# Tuning a minibinder against a periplasmic heavy metal sensor

The starting design is a 92-residue helical minibinder, modelled against a periplasmic heavy metal sensor from the Bacteroidota/Chlorobiota group, or possibly one domain of it.

Target: MNTKIFLVSILLTVTTLLSAQDKISLTEVEKVREYLSLNDSQYNSIKKYVTEIESILDEDKRIIEDLKKRVMNDDEPGFFEKIKAKRGRDDRVSKIKDLKKKIERQLNDEQKEKYKNIIKPDLQGLSKEEIFGPEK

Starting binder: SESPEDALYLIINPGPIDPEGEDVLNDDDEIRRFLSALANGDENFLFSQFLRRIAQLEAKKNRTPADERLLRKLRAIYGADDPEEAARAFRQ

Computed backbone of the complex, before any changes:
């Protein structure tokens, strides 16, 4: 009895791990090339768009870290600095969305169906705890 | 009220702002007073109220022509980089 429960638990654990490993991120361009069977023209265009997406993600991370440092150092941004930061964040969200659309437009119908299984980057919302840590 | 941490949260999270709350910035006189307060450096409390008002109007299913005019004016202020530019955009 205990042996059969143990074996079933091992099988469930292994199956779960294998399922989690099957998803490909859009930023893993060489894996995307293989999974979608991209031709050279598609690959070159998509690689360029992914590079642009990565640049925007890096820029956003830097800007948010700088804003966090200012808040923690009692150097709060002014009203119009906040407005500009929010516009900039919204612009980066929109640019990533547009780049993902440009990538999708490179694909034929069969590739588009498989594309649904690829994890696409976005600029995620963050809770206050994720930004500043637990409330005291 | 609005802490600096709350303001940063609003910057990072681009999704819909909860429209629940006291209605502010309901006409041209209120917006004019708001812009005057910003020019005098009276700042932090107003960021979340400003964003919430835009969200309230954007969420409204059947905006009147007056609602559309108000939303255009608030969006023009949202596009400004300083109080003087905001005031010019509002007067347009």
């Amino acid at each position: 009895m205990n042996t059969k429960i143990f074996l079933v638990s091992i099988l469930l654990t292994v199956t779960t791990l294998l399922s989690a490993q099957d998803k490909i991120s859009l930023t893993e361009v060489e894996k995307v090339r293989e999974y979608l069977s991209l031709n050279d023209s598609q690959y070159n265009s998509i690689k360029k768009y992914v590079t642009e997406i990565e640049s925007i993600l890096d820029e956003d991370k830097r800007i948010i870290e700088d804003l966090k440092k200012r808040v923690m150092n009692d150097d709060e941004p002014g009203f119009f600095e906040k407005i500009k930061a929010k516009r900039g964040r919204d612009d980066r969200v929109s640019k990533i969305k547009d780049l993902k659309k440009k990538i999708e437009r490179q694909l034929n119908d069969e590739q588009k169906e498989k594309y649904k299984n690829i994890i696409k980057p976005d600029l995620q919302g963050l809770s206050k705890e994720e930004i500043f840590g637990p409330e005291k | 009220s609005e802490s600096p941490e709350d303001a940063l949260y609003l910057i990072i999270n681009p999704g819909p702002i909860d429209p629940e709350g006291e209605d502010v910035l309901n006409d041209d006189d209120e917006i004019r007073r708001f812009l005057s307060a910003l020019a005098n450096g009276d700042e932090n409390f107003l960021f979340s109220q400003f964003l919430r008002r835009i969200a309230q109007l954007e969420a409204k299913k059947n905006r009147t022509p007056a609602d559309e005019r108000l939303l255009r004016k608030l969006r023009a202020i949202y596009g400004a980089d300083d109080p003087e530019e905001a005031a010019r955009a509002f007067r347009q």

The binder's first helix lies along the target, setting Leu8 against target Leu67, Lys68 and Phe132, and Ile12 against target Ile64, Leu126 and Ile131. Binder Phe34, Leu38, Phe47 and Phe50 gather around target Phe79, while binder Tyr78 rests on target Ile83, Lys86 and Arg87.

All structures and binding outcomes here come from computer prediction, not lab measurement. Each trial changes the best design so far, the incumbent, and is compared with it.

## Trial 1: P14S + N44S

P14S + N44S leaves predicted binding about the same. In the loop after helix 1, Pro14 only grazes target Lys86 and Asp90, whereas serine's hydroxyl can hydrogen-bond to Asp90. In helix 3, Ser44 gives up asparagine's faint contact with target Glu76. Binder Glu2 also gains a salt bridge to target Lys82, yet the new polar contacts bring no net benefit, and the starting design stays.

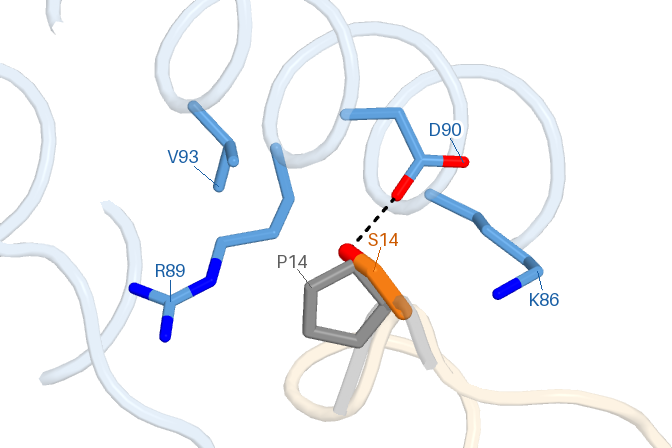
P14S near target Lys86, Arg89, Asp90 and Val93, with the old side chain gray, the new one orange and target residues blue. These views use one predicted model apiece and draw its polar contacts as dashes; the description keeps to bonds found in a majority of the models.

## Trial 2: L10E + Y78R

With L10E + Y78R, the modelled interaction gets weaker. Position 10 in helix 1 bonds to target Lys86 through its backbone either way. In helix 4, Arg78 keeps tyrosine's contact with target Ile83 and its backbone bond to Arg87, but loses the packing against Lys86 and Arg87 and the hydrogen bond to Asp90. Binder Ala80 also lets go of target Arg87. A positive charge may suit these basic neighbours less than a ring does. Neither change is kept.

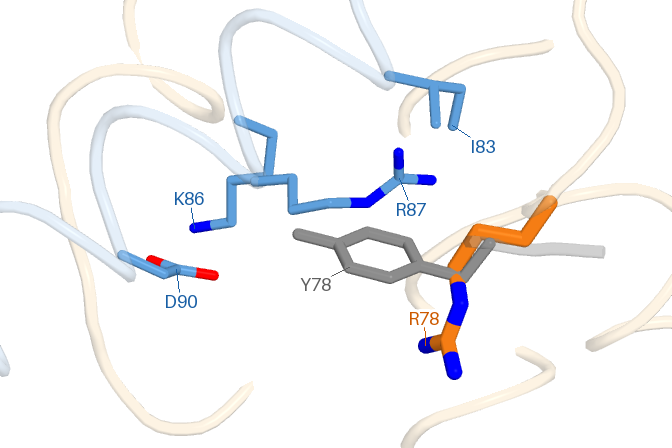
Y78R beside target Ile83, Lys86, Arg87 and Asp90.

## Trial 3: E43D + N44P

E43D + N44P has an essentially neutral predicted effect. Glu43, in helix 3, lies against target Gly78 and Phe79 and hydrogen-bonds to the Phe79 backbone. The shorter aspartate makes no lasting contact, and neither does Pro44. These interactions look dispensable here, but the incumbent stands.

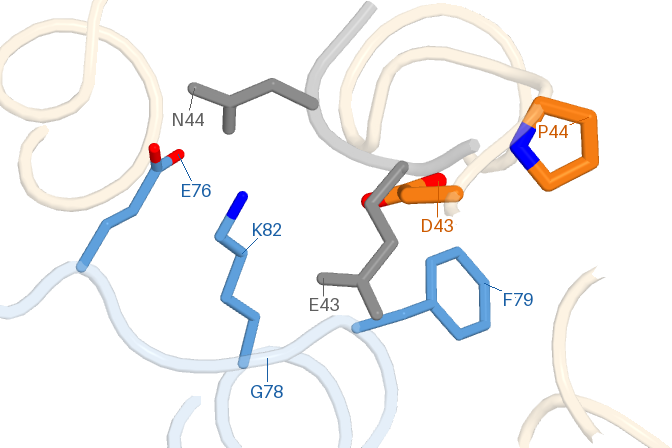
E43D and N44P with target Glu76, Gly78, Phe79 and Lys82.

## Trial 4: L38N + P83T

After L38N + P83T, predicted affinity hardly moves. In helix 2, polar Asn38 still meets target Phe79 but loses leucine's contact with Phe80. In helix 5, Thr83 only brushes the Phe80 ring that proline rested on, and binder Leu51 leaves target Lys86. The interface seems to tolerate thinner packing here. The pair is not carried forward.

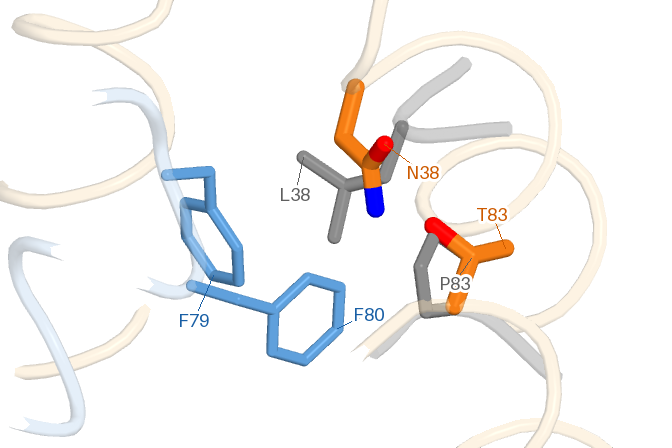
L38N and P83T next to target Phe79 and Phe80.

## Trial 5: E2Y + P83S

The E2Y + P83S variant is predicted to bind better. Glu2, near the binder's N-terminus, has only a marginal contact with target Lys82, and tyrosine finds no stable partner. Ser83 sits more lightly on target Phe80 than proline does. Binder Ile11, Glu43 and Asp81 each shed an interaction too, so the contacts do not explain the gain. Both changes enter the new incumbent.

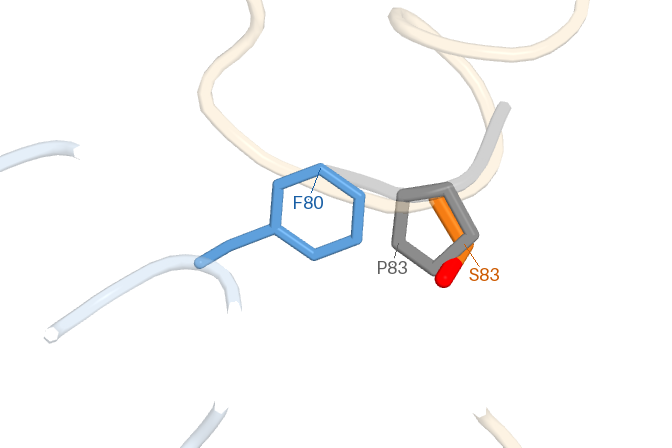
P83S beside target Phe80.

## Trial 6: L10F + L46K

L10F + L46K makes a poorer predicted binder. Phe10 retains the backbone bond to target Lys86 without adding any packing, and Lys46 in helix 3 stays at the fringe of target Phe79, like the leucine before it. Elsewhere, binder Ile11 and Glu43 recover their lost contacts, but Ala7 leaves target Lys82 and Asn44 loses hydrogen bonds to target Glu76 and Lys82. The cost may be indirect, through how the binder's helices settle. The incumbent is unchanged.

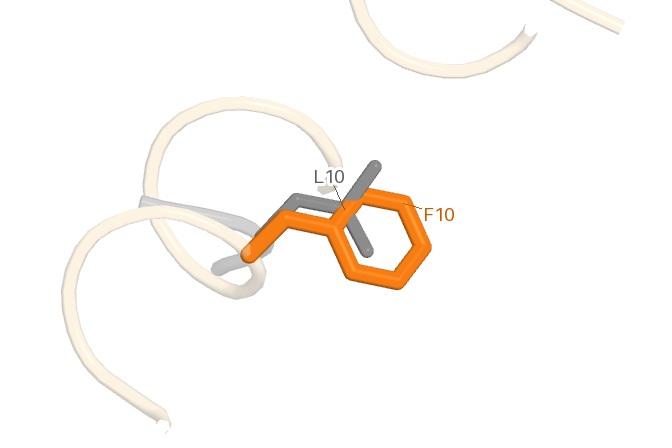
L10F, with no target residue close enough to be drawn.

## Trial 7: L8R + E43L

With L8R + E43L, predicted affinity decreases sharply. Leu8 nestles against target Leu67, Lys68 and Phe132. Arginine keeps Phe132 but turns toward target Val71 and Glu76, forming a salt bridge with the latter, while binder Pro4 loses both of those residues. Leu43 preserves the packing against target Gly78 and Phe79. The likelier culprit is therefore Arg8, which puts a charge into a largely hydrophobic site. The pair is dropped.

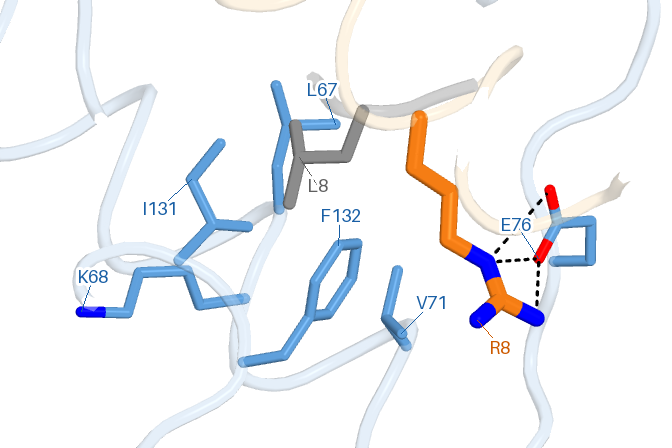
L8R among target Leu67, Lys68, Val71, Glu76, Ile131 and Phe132.

## Trial 8: P14W + L51W

P14W + L51W has a strongly negative predicted effect. Trp14 leans on target Lys86 and Asp90, where proline makes little contact. Trp51 in helix 3 also reaches Lys86, which leucine does not reliably do in the incumbent. Meanwhile, binder Pro4 loses target Val71 and Glu43 loses target Gly78. Two bulky rings may crowd Lys86, a hydrogen-bond partner of the binder's backbone. Neither is retained.

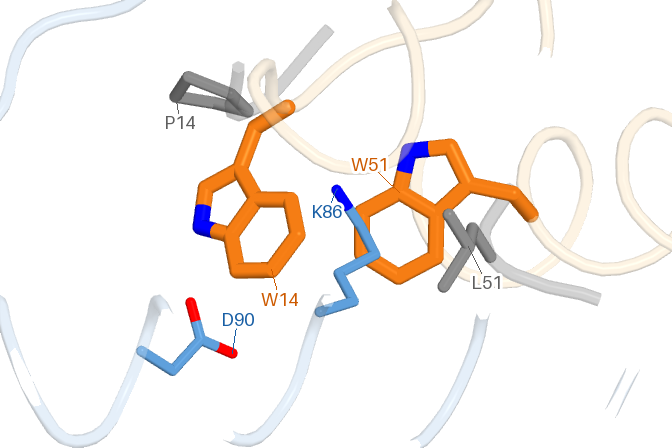
P14W and L51W around target Lys86 and Asp90.

## Trial 9: A7Y + F50N

The A7Y + F50N design is predicted to bind far worse. The model cannot place it on the target with confidence, so there are no new contacts to read. In the incumbent, Ala7 in helix 1 fits against target Lys82, and Phe50 in helix 3 against target Phe79 and Ile83. Added bulk at the first site, lost hydrophobic surface at the second, or both could be responsible. The incumbent holds.

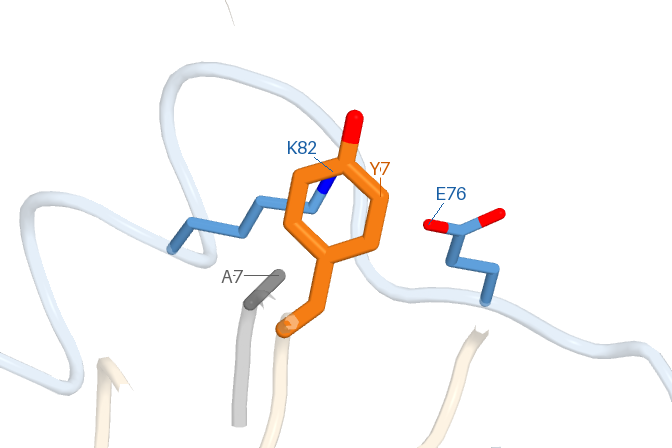
A7Y near target Glu76 and Lys82.

## Trial 10: L8M + N13Q

With L8M + N13Q, the modelled interaction gets stronger. Met8 keeps leucine's contacts with target Leu67, Lys68 and Phe132 and extends to Ile64 and Ile131. Its flexible, nonpolar chain plausibly fills this site more completely. In the following loop, Gln13 keeps a backbone bond to target Lys86 but gives up asparagine's contact with Gly125 and bond to the Leu126 backbone.

Binder Tyr9, Ile12 and Pro14 pick up target Leu126, Gly125 and Val93, respectively, while Tyr78 loses its bond to target Asp90. Neither change is tested alone, so they share the credit, and both join the incumbent.

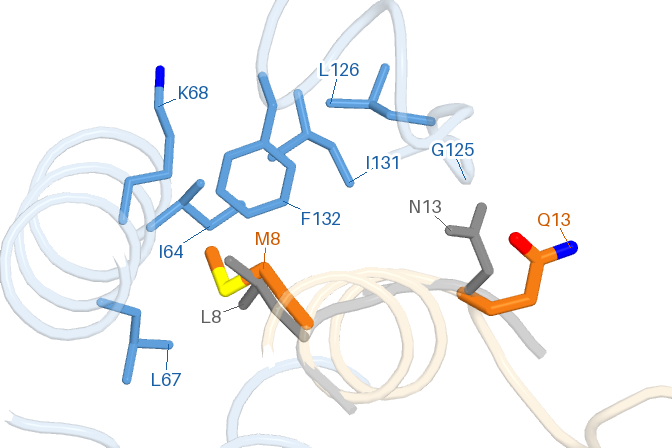
L8M and N13Q with target Ile64, Leu67, Lys68, Gly125, Leu126, Ile131 and Phe132.

## Trial 11: E43R + L46R

For E43R + L46R, the predicted effect is negative. Arg43 trades glutamate's contacts with target Gly78 and Phe79 for a bond to the Glu76 backbone, and Arg46 loses touch with Phe79. Binder Gly15 also loses its backbone bonds to target Lys86 and Asp90. Since Asp43 shed the same local contacts harmlessly in trial 3, the added positive charge or a wider shift in pose is the likelier explanation. Both arginines are discarded.

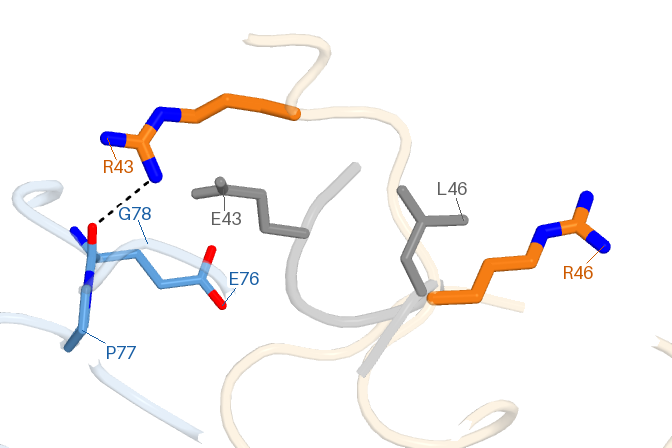
E43R and L46R near target Glu76, Pro77 and Gly78, with the old binder laid onto the new pose.

## Trial 12: E5K + A7M

E5K + A7M is predicted to bind worse. In helix 1, Lys5 keeps glutamate's contact with target Phe132, adds Lys128 and forms a salt bridge with Glu135. Met7 reaches beyond target Lys82 to Glu76 and Pro77. However, binder Met8 swaps target Ile64 for Val71, suggesting that the new contacts nudge the helix from its seat. The incumbent remains.

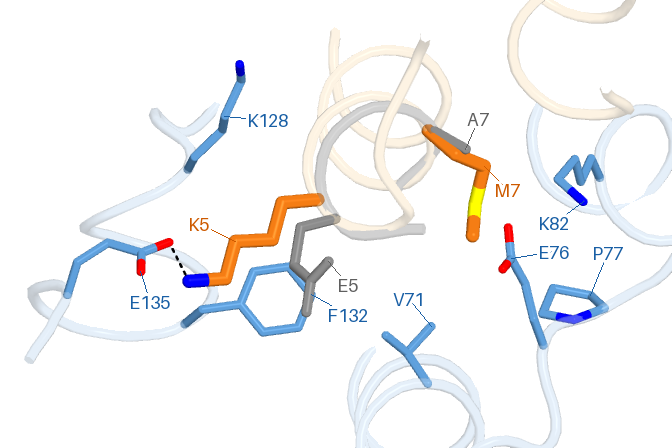
E5K and A7M with target Val71, Glu76, Pro77, Lys82, Lys128, Phe132 and Glu135.

## Trial 13: F34Q + D82F

F34Q + D82F yields a much poorer predicted binder. In helix 2, polar Gln34 loses the aromatic contact with target Phe79. Phe82, in the loop before helix 5, settles against target Phe80, which aspartate only skims, but binder Ser83 and Ala86 lose their packing there. The new ring seems to displace existing contacts while Phe79 loses a partner. The pair goes no further.

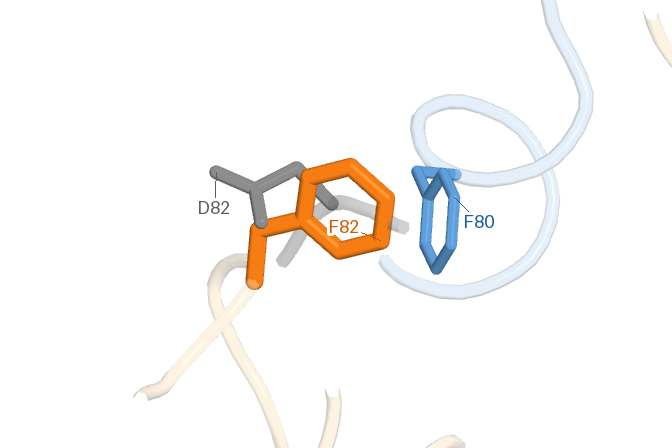
D82F beside target Phe80.

## Trial 14: A7W + F34L

Under A7W + F34L, predicted affinity decreases. Alanine touches just target Lys82, whereas Trp7 also spreads across Leu67, Arg70, Val71, Glu76 and Pro77. It may be taking the space of binder Pro4, which loses target Val71 and Glu76. Leu34, though hydrophobic, fails to hold target Phe79, hinting that this position needs the reach of a ring. Neither change stays.

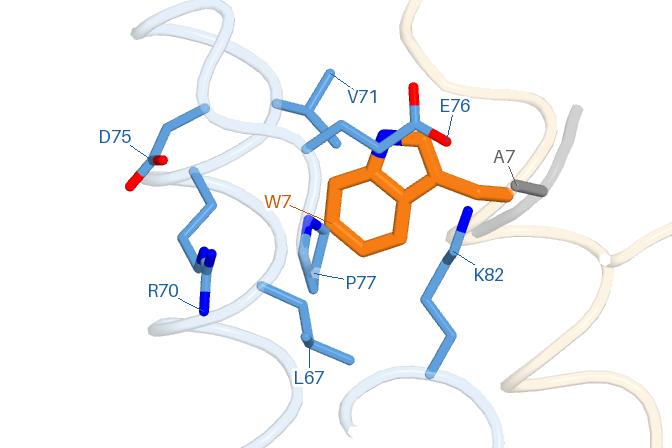
A7W among target Leu67, Arg70, Val71, Asp75, Glu76, Pro77 and Lys82.

## Trial 15: A7N + G15S

With A7N + G15S, the modelled interaction gets much weaker. Asn7 still meets target Lys82, but Ser15 loses the backbone bonds that glycine makes to target Lys86 and Asp90. Glycine can adopt angles that other residues resist, which this loop may need. Binder Pro4, Tyr9 and Ile12 also lose contacts, and new bonds from Tyr2 to target Glu76 and Lys82 do not compensate. The incumbent is retained.

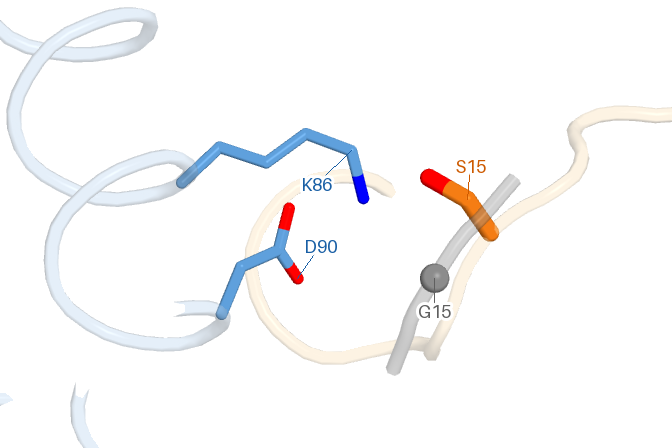
G15S next to target Lys86 and Asp90.

## Trial 16: P4E + A80I

The predicted effect of P4E + A80I is negative. At the start of helix 1, Glu4 keeps proline's contacts with target Val71 and Glu76 and gains a salt bridge to Lys82, but brings its negative charge close to that of Glu76. In the loop after helix 4, bulkier Ile80 loses alanine's backbone bond to target Arg87. Either the repulsion or the missing bond could outweigh the salt bridge, and both changes are set aside.

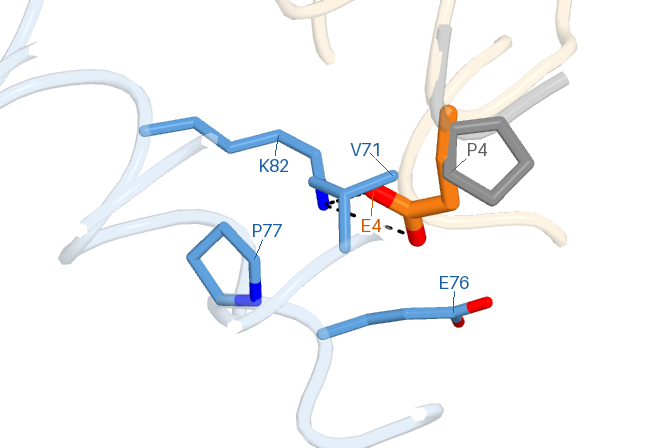
P4E with target Val71, Glu76, Pro77 and Lys82.

## Trial 17: F47L + S83A

The F47L + S83A variant is a poorer predicted binder. Leu47 in helix 3 meets the same target residues as phenylalanine, Phe79, Lys82 and Ile83, and Ala83 still rests on target Phe80. These contacts alone do not explain the decline. The smaller leucine may support helix 1 less well, since binder Pro4, Ile11 and Ile12 each lose a partner. The incumbent stays.

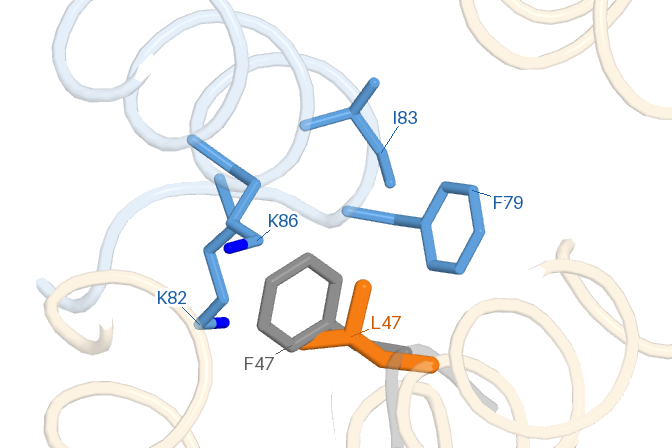
F47L beside target Phe79, Lys82, Ile83 and Lys86.

## The final design

The best design comes from trial 10 and carries E2Y + L8M + N13Q + P83S. It has a confidently modelled interface and is predicted to bind far better than the start.

Final binder: SYSPEDAMYLIIQPGPIDPEGEDVLNDDDEIRRFLSALANGDENFLFSQFLRRIAQLEAKKNRTPADERLLRKLRAIYGADDSEEAARAFRQ

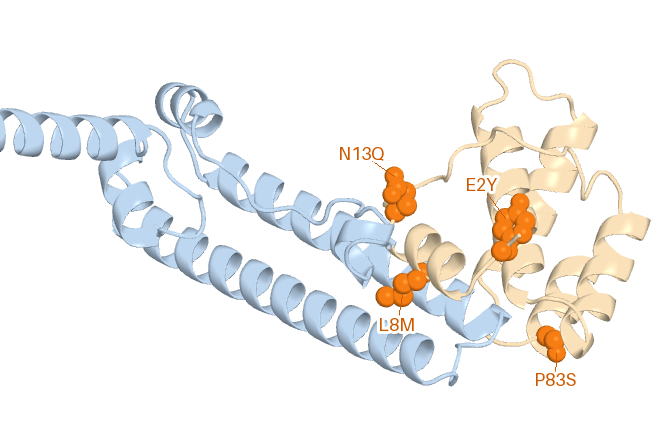
The final complex, with the target pale blue, the binder pale orange and side chains that differ from the start as orange spheres.

## What this target wants

Because every change comes in a pair, lessons about single positions are inferences. The predictions favor hydrophobic packing along helix 1, with a flexible, nonpolar residue such as methionine at binder position 8, joining Ile12 against target Ile64 and Ile131. They favor a small alanine at 7, as every larger replacement appears in a poorer predicted binder.

They also favor aromatic rings at binder positions 34, 47 and 50 around target Phe79, and tyrosine at 78 against target Ile83, Lys86 and Arg87. Binder Gly15 and Ala80 appear to preserve useful backbone bonds, the first to target Lys86 and Asp90 and the second to Arg87. Binder positions 38, 44 and 83 look more forgiving.

The predictions argue against a charge at binder position 8, an acid beside target Glu76 at position 4, positive charges at 46 or 78, and bulky rings crowding target Lys86 or Phe80. Extra contacts are a poor guide when they come at the cost of existing packing and backbone bonds.